The target is a response regulator from Devosiaceae.

Target sequence: MTKPNIFEGRRILVIEDDYWIMMDMINELQERGAEIVGPFPTVQKAVEMLEEGPDPDGAILDINVQGLRSYAVADVLKEKKIPFLFATGYDKSEVPAAYEDVPVFQKPVTATQIASVLIGG

Starting nanobody, numbered sequentially like the target: EVQLVESGGGLVQTGGSLRLSCTASGSLSSFIVMGWYRQVPGTQYELVAGISDDGSIYYEDSVKGRFTISRDNAKNTLYLQMNSLKPEDTGMYYCAGVRYFATSMSWGQGTQVTVSS

The two are predicted to dock like this:
């Protein structure tokens, strides 16, 4: 019992535009028992999924996505009261005030950091 | 659920070559990204090479210039050409992929690659 299944039974949404970071993050989450929601080819598809259901138990959103910000997804998650965090590659100074209560972690985000937000709450 | 089946592993001498194949039970176009992981027992899985649906390619530094990832969408098959093999390339090689709208990463059962001195 050296690798706890801390995400057992949890459905976790992942929004990440770096393919290789996304692959490794999904692998790490699944090794700890998570089911993955998505990934989606666009932010718009993720919003559509959230509106149709079923809801994820939590989410990890890349904030520094070139071209599009994940704030549309964040808005839906806040409305549905689904816990989530932002992941950033560098500077976190551009988080709007509307999301000041949302944890922000620098990439790579660890399973411990994810659990502290999505489970530890 | 798409099933992935690897083949092409085996025993080869240092400096030799192997070509791994991964056949999917469905369309490869449903995958955002596919790749090859390798594992020495008791260690974490290591992404060795990856290819995305838009054609972006990744290689781990230790295999750059020696390994080539490719795919044949008509045959629903992902390939890993492994040249100039070294003993440190020994391990279990897994085909893996992430599909649009899937609930989990798809994994094959693995194929053993053993590189002897």
């Amino acid at each position: 019992m050296t690798k706890p299944n801390i995400f057992e039974g949890r459905r976790i949404l992942v929004i990440e535009d770096d393919y290789w970071i996304m692959m490794d993050m999904i692998n790490e989450l699944q090794e700890r028992g998570a089911e993955i929601v998505g990934p989606f080819p666009t932010v718009q598809k993720a919003v559509e999924m959230l509106e149709e259901g079923p809801d994820p138990d939590g989410a990890i959103l890349d904030i520094n996505v070139q071209g599009l910000r994940s704030y549309a997804v964040a808005d839906v998650l806040k409305e549905k009261k689904i816990p989530f965090l932002f992941a950033t590659g560098y500077d976190k100074s551009e988080v709007p005030a509307a999301y000041e209560d949302v944890p922000v972690f620098q990439k790579p985000v660890t399973a411990t950091q994810i659990a502290s937000v999505l489970i530890g709450g | 659920e798409v099933q992935l089946v690897e083949s092409g592993g085996g025993l080869v001498q240092t400096g030799g070559s192997l070509r791994l194949s991964c056949t999917a039970s469905g369309s490869l176009s449903s995958f955002i990204v596919m790749g090859w992981y390798r594992q020495v027992p008791g260690t974490q899985y290591e992404l060795v090479a990856g290819i995305s649906d838009d054609g972006s390619i990744y290689y781990e530094d230790s295999v750059k210039g020696r390994f080539t990832i490719s795919r044949d969408n008509a045959k629903n098959t992902l390939y890993l050409q492994m040249n100039s093999l070294k003993p440190e390339d020994t391990g279990m090689y897994y085909c893996a992929g992430v599909r649009y709208f899937a609930t989990s990463m798809s994994w094959g059962q693995g194929t053993q690659v053993t590189v002897s001195s």

All structures and binding changes here are computed, reflecting a prediction model's assessment of each variant's interface rather than any measurement.

Q: The binder's Tyr58, in CDR2, rests against the target's Trp20. What does Tyr58Arg do?

A: It underperforms the starting design in silico. Arginine still reaches Trp20, but the binder's Leu47 loses that residue and its Ser56 loses the target's Tyr19. The flexible, charged side chain may fit its surroundings less well.

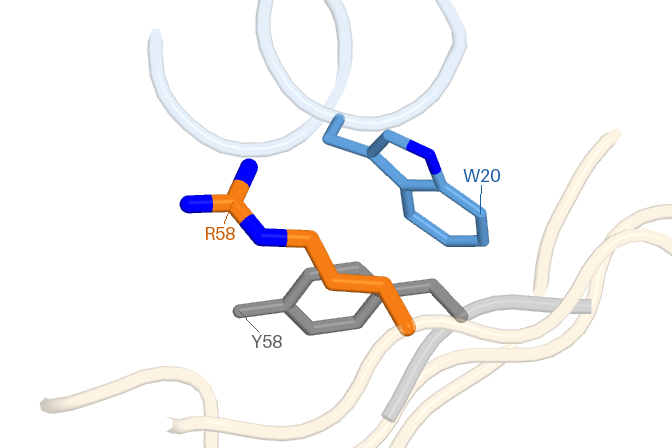
Tyr58Arg beside Trp20, with the old side chain gray, the new one orange and target residues blue. In every panel, a dashed line is a polar contact in that particular model; the discussion ignores those that don't recur across predictions.

Q: How does Tyr58Leu fare in place of the same ring against the target's Trp20?

A: This mutant also underperforms in silico. No reliable binding arrangement emerges, so the cause is uncertain, but hydrophobicity alone seems insufficient here.

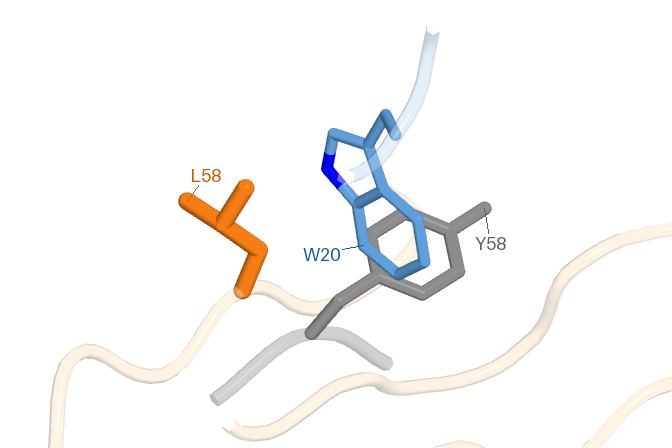
Tyr58Leu with the target's Trp20.

Q: In CDR1, Val33 contacts the target's Tyr19, Trp20 and Met23, and Gly35 grazes Met23. CDR2's Ser52 lies against Tyr19. What follows from Val33Leu, Gly35Asn and Ser52Gly?

A: The mutant underperforms by a wide margin in silico and cannot be placed confidently. Larger CDR1 side chains may crowd the target's helix, though no mutation can be singled out.

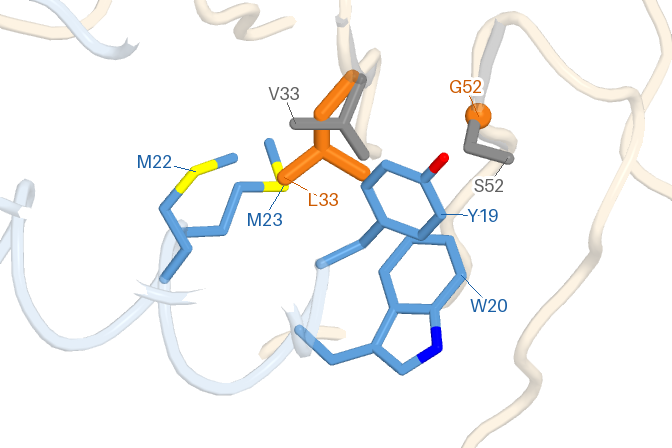
Val33Leu and Ser52Gly laid onto the parent's pose, with the target's Tyr19, Trp20, Met22 and Met23.

Q: What happens when Ser52Asp alone replaces the serine beside the target's Tyr19?

A: It underperforms heavily in silico, leaving the docking uncertain. Aspartate adds both bulk and charge next to an aromatic ring, and either could be responsible.

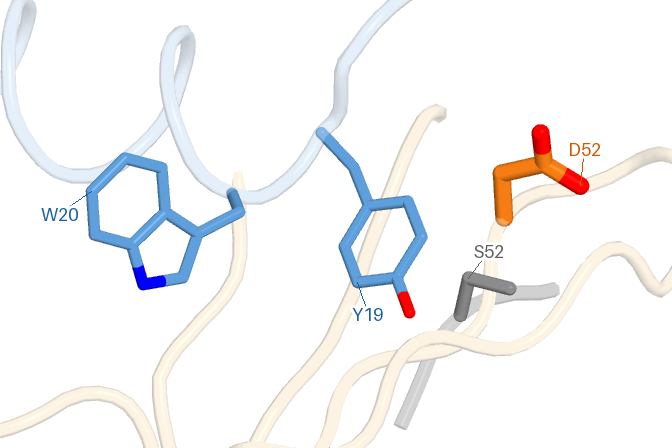
Ser52Asp with the target's Tyr19 and Trp20.

Q: Gly97, in CDR3, only brushes the target's Met23. What is the effect of Gly97Asp?

A: The mutant severely underperforms in silico, with no dependable pose. There is probably little room here, and a carboxylate would be costly to bury against methionine.

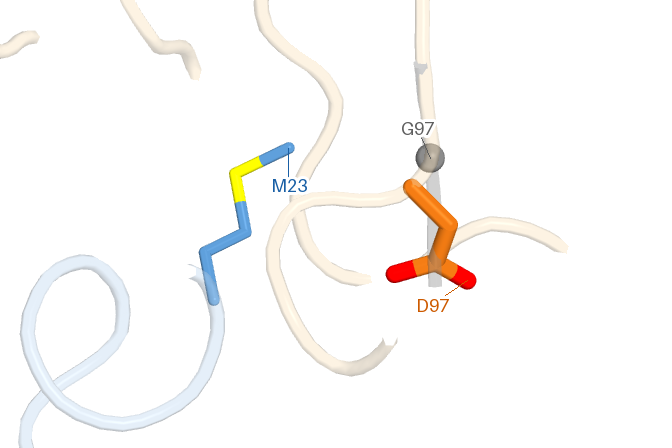
Gly97Asp overlaid on the parent's pose, with the target's Met23.

Q: CDR2's Asp54 lies against the target's Tyr19 and hydrogen-bonds to it. In CDR3, Arg99 skims the target's Gly38 and Pro39, and Ser104 its Gln30. How do Asp54Trp, Arg99Trp and Ser104His fare together?

A: They underperform greatly in silico, and the model settles on no arrangement. Three new rings may be too bulky, but their effects cannot be separated.

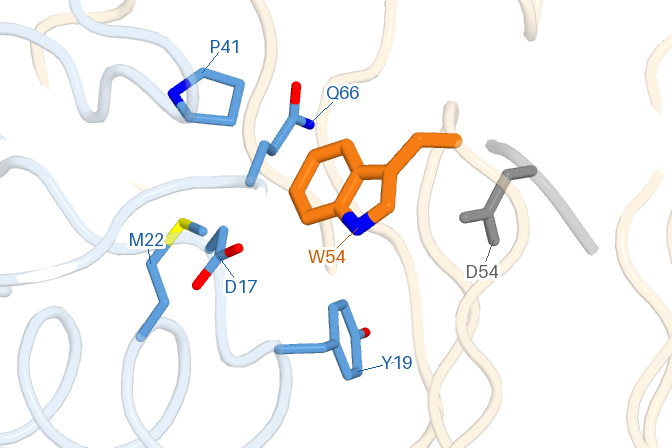
Asp54Trp with the target's Asp17, Tyr19, Met22, Pro41 and Gln66.

Q: Ser52 sits against the target's Tyr19. What does Ser52Asn do?

A: It underperforms sharply in silico, again without a trustworthy pose. Asparagine is neutral but about the size of aspartate, suggesting that bulk matters more than charge here.

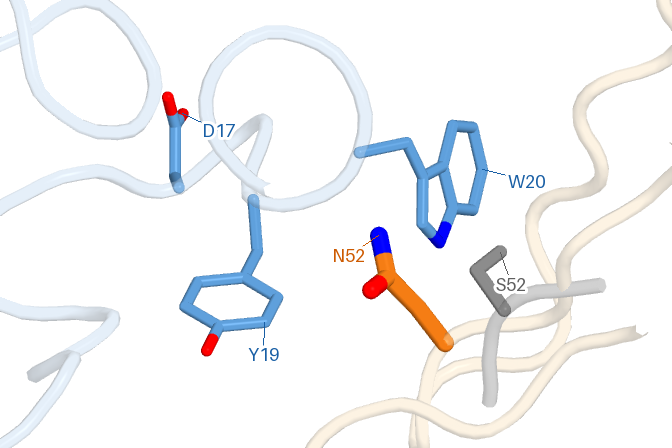
Ser52Asn with the target's Asp17, Tyr19 and Trp20.

Q: CDR3's Met105 touches the target's Met23, Ile26 and Asn27, and its backbone hydrogen-bonds to Gln30. What comes of Met105Ser?

A: The mutant is about level in silico, so the parent sequence stays. Serine keeps the backbone bond and adds hydrogen bonds to Asn27 and Gln30, while the binder's framework residues Tyr37 and Trp107 also bond to Asn27. Polar gains plausibly offset the lost hydrophobic contact.

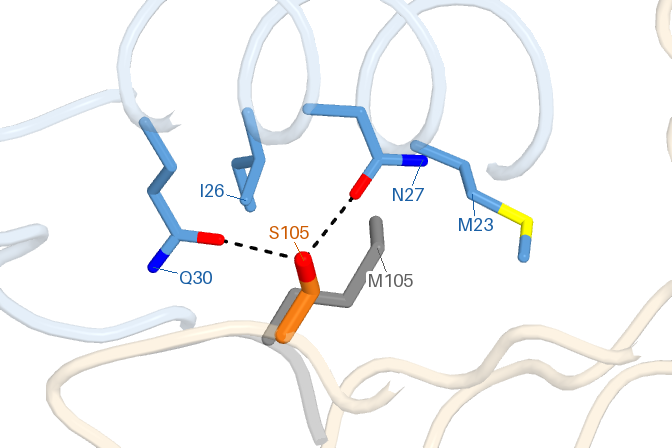
Met105Ser with the target's Met23, Ile26, Asn27 and Gln30.

Q: Asp54 both hydrogen-bonds to and nestles against the target's Tyr19. How does Asp54Glu compare?

A: It underperforms in silico. The hydrogen bond survives but the close packing goes, and the binder's Phe101 and Met105 lose the target's Pro41 and Asn27, respectively. The extra methylene may nudge the whole binder out of position.

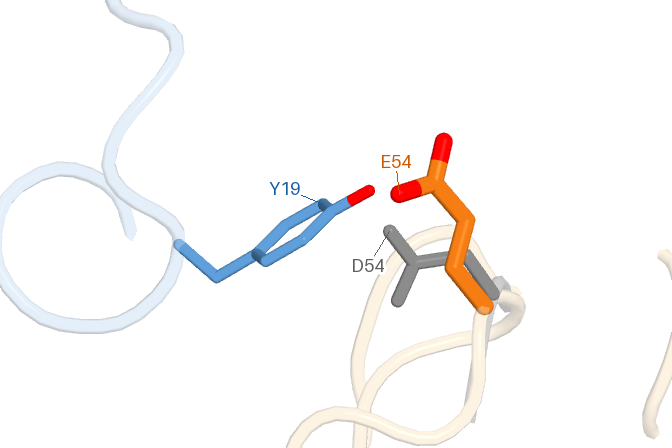
Asp54Glu with the target's Tyr19.

Q: Gly35 lightly touches the target's Met23. In CDR3, Val98 meets the target's Ile26 and Pro39, and Tyr100 its Phe40 and Pro41. What do Gly35Ser, Val98Ile and Tyr100Asp do?

A: In silico the mutant underperforms by far and yields no credible pose. Putting a charge where a ring covered nonpolar surface is a plausible cause, but is not tested alone.

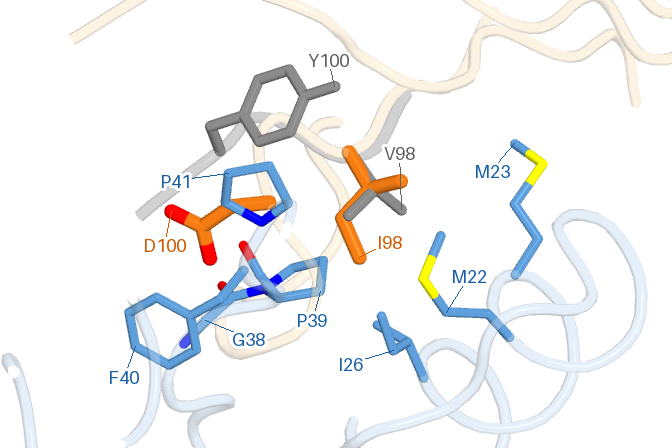
Val98Ile and Tyr100Asp laid onto the parent's pose, with the target's Met22, Met23, Ile26 and Gly38 through Pro41.

Q: Val33 sits among the target's Tyr19, Trp20 and Met23, while CDR2's Ile57 grazes Trp20 and Ser104 grazes the target's Gln30. What about Val33Phe, Ile57Leu and Ser104Ile?

A: The combination underperforms drastically in silico, and its placement is unresolved. Like the earlier leucine, phenylalanine may overfill Val33's space, though both come with other mutations.

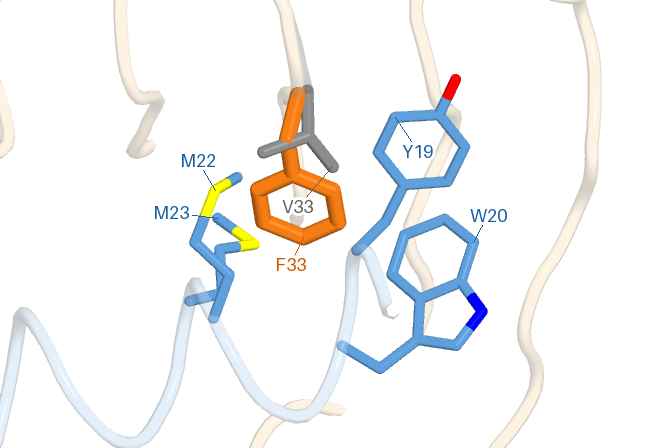
Val33Phe overlaid on the parent's pose, with the target's Tyr19, Trp20, Met22 and Met23.

Q: CDR1's Ile32 contacts the target's Tyr19, Met22 and Pro39. Its Trp20 is brushed by CDR2's Ile51 and flanked by Tyr58. What results from Ile32Arg, Ile51Leu and Tyr58Phe?

A: This mutant underperforms steeply in silico, with no reliable docking. Arginine in a largely nonpolar patch is the likeliest culprit, as the other mutations are conservative.

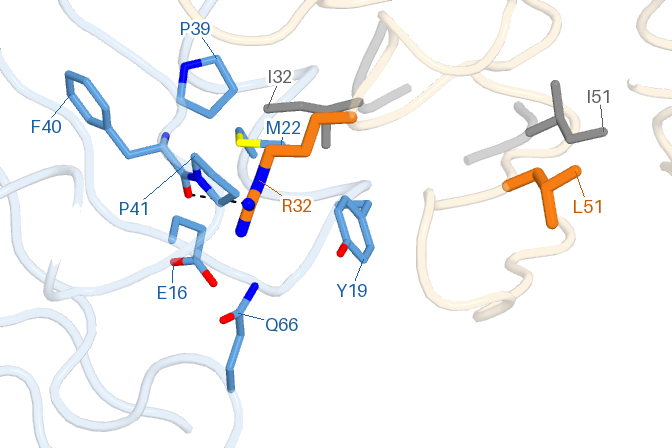
Ile32Arg and Ile51Leu with target residues including Tyr19, Met22 and Pro39.

Q: CDR3's Phe101 lies against the target's Phe40 and Pro41, with a backbone-to-backbone hydrogen bond to Pro39. What does Phe101Tyr do?

A: It outperforms in silico and becomes the parent sequence. Tyrosine keeps the same contacts, so they do not explain the gain. Its hydroxyl may suit a partly exposed position.

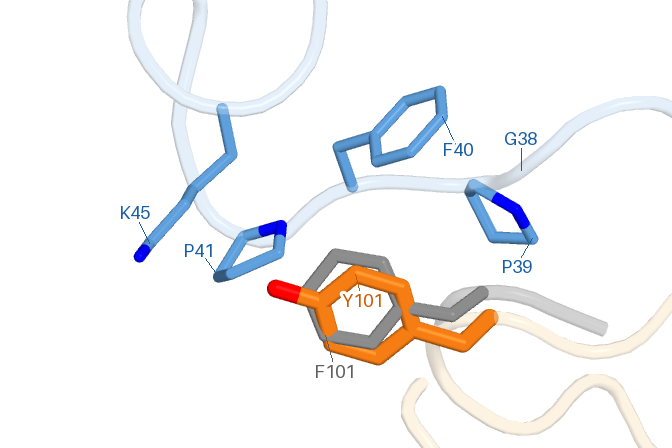
Phe101Tyr with the target's Gly38, Pro39, Phe40, Pro41 and Lys45.

Q: CDR3's Thr103 touches the target's Glu35 and forms a backbone bond with Ile36, while Ser104 skims Gln30. How do Thr103Gly and Ser104Gly fare?

A: The pair outperforms in silico, and both are carried forward. Gly103 bonds to the backbones of the target's Ile36 and Gly38, Gly104 lightly touches those residues plus Ile26 and Gln30, and Val98 gains the target's Met22. Shedding side chains probably lets the loop settle closer, though neither glycine is tested alone.

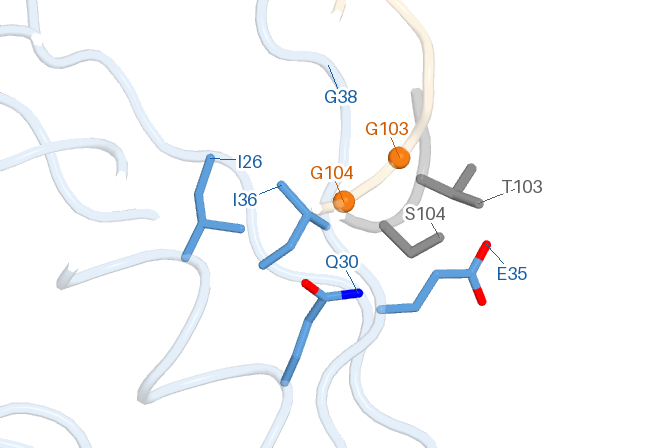
Thr103Gly and Ser104Gly with the target's Ile26, Gln30, Glu35, Ile36 and Gly38.

Q: Tyr58 flanks the target's Trp20, Gly97 brushes its Met23, and Gly103 bonds to its Ile36 and Gly38. What do Tyr58Asp, Gly97Thr and Gly103Arg do?

A: In silico they underperform by a large margin. Asp58 keeps Trp20 and, like the binder's Gly50, gains hydrogen bonding to the target's Tyr19. Arg103 forms a salt bridge with the target's Glu35 but loses Ile36, and Thr97 has no stable contact. The binder's Ile32 and Val33 lose Tyr19 and Trp20, respectively, and Asp54 loses its hydrogen bond. The new polar contacts seem to come at the expense of the original fit.

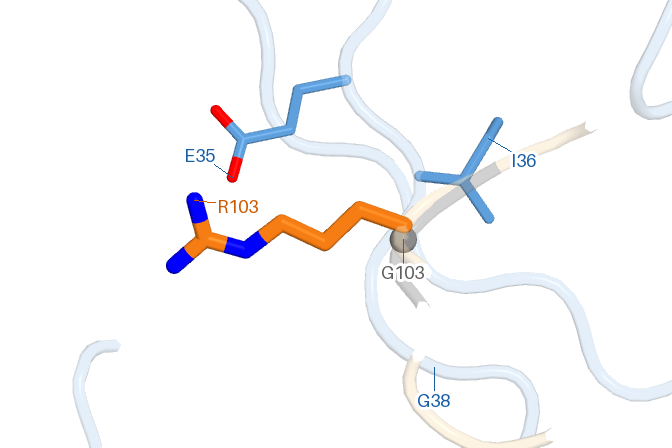
Gly103Arg with the target's Glu35, Ile36 and Gly38.

Q: CDR2's Ser56 rests on the target's Tyr19, and Tyr58 on its Trp20. What is the effect of Ser56Asp with Tyr58Phe?

A: The mutant roughly ties in silico, and the parent sequence is kept. Both contacts persist, suggesting that position 56 tolerates a charge and Tyr58's hydroxyl is dispensable, unless opposing effects cancel.

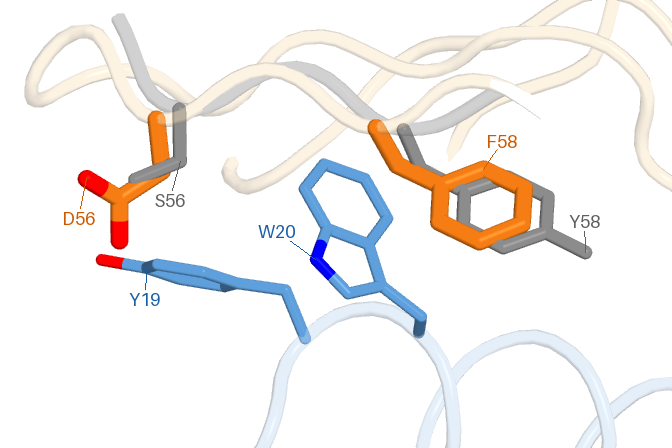
Ser56Asp and Tyr58Phe with the target's Tyr19 and Trp20.

Q: Ile57 grazes the target's Trp20, Tyr58 lies against it, and Val98 contacts the target's Met22, Ile26 and Pro39. How do Ile57Thr, Tyr58Lys and Val98Ile fare?

A: They outperform in silico, and all three enter the parent sequence. Thr57 and Lys58 keep their predecessors' contacts, Ile98 adds the target's Met23, and Tyr100 gains Pro39. Meanwhile, the binder's Leu47 loses Trp20 and its Tyr37 loses a hydrogen bond to the target's Asp24. Isoleucine may fill the hydrophobic patch better, but it also appeared in a mutant that underperformed, so credit stays with the trio.

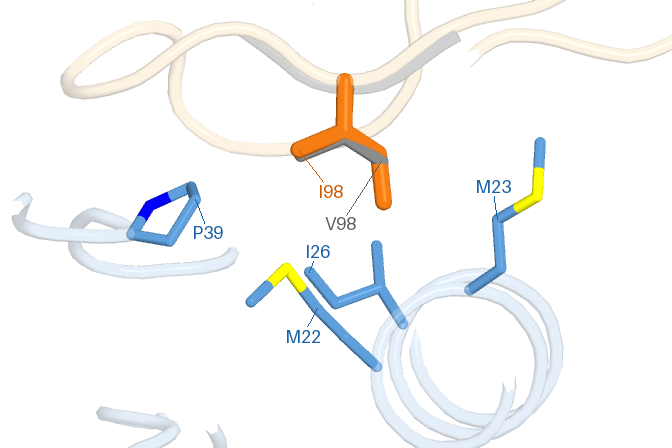
Val98Ile with the target's Met22, Met23, Ile26 and Pro39.

Q: Ser52 meets the target's Tyr19, Lys58 meets its Trp20, and Gly104 skims its Ile26, Gln30, Ile36 and Gly38. What comes of Ser52Gly, Lys58Tyr and Gly104Pro?

A: The mutant underperforms in silico and is set aside. Gly52 only grazes Tyr19 and Trp20, Tyr58 holds Trp20, and Pro104 brushes just Gln30. The binder's Tyr37 and Leu47 recover their lost contacts, and the target's Pro39 trades Tyr100 for Ile32. A stiffer CDR3 or the missing serine could outweigh those gains.

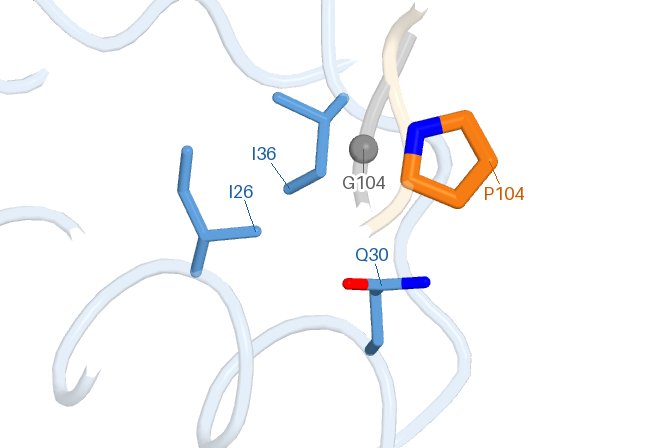
Gly104Pro with the target's Ile26, Gln30 and Ile36.

The best design carries Ile57Thr, Tyr58Lys, Val98Ile, Phe101Tyr, Thr103Gly and Ser104Gly. It far outperforms the start in silico, although its predicted interface is only moderately confident.

Final sequence: EVQLVESGGGLVQTGGSLRLSCTASGSLSSFIVMGWYRQVPGTQYELVAGISDDGSTKYEDSVKGRFTISRDNAKNTLYLQMNSLKPEDTGMYYCAGIRYYAGGMSWGQGTQVTVSS

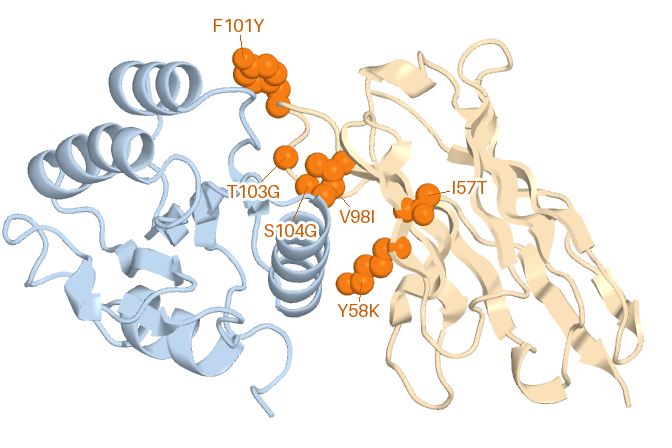
The final complex, with the target pale blue, the binder pale orange and side chains that differ from the start as orange spheres.

The predictions favor a close fit around the target's Tyr19, Trp20 and Met23, with compact binder residues at Val33, Ser52 and Asp54, and with Asp53 hydrogen-bonding to Tyr19 in the final model. Binder position 58 can meet Trp20 with an aromatic ring or, alongside Thr57 and Ile98, a lysine.

In CDR3, they favor a branched hydrophobic residue at 98 against the target's Met22, Met23, Ile26 and Pro39, and tyrosines at 100 and 101 over its Phe40 and Pro41. Backbone bonds from binder positions 101 to 103 hold the target's Gly38 and Pro39, apparently helped by the glycine pair at 103 and 104. Position 105 accepts methionine or serine.

The predictions disfavor larger residues at binder positions 52, 54 and 97, and arginine or leucine at 58. On the weaker evidence of combined mutations, they also discourage bulk at 33 and 35, charge at 32 and 100, and giving up the CDR3 glycines.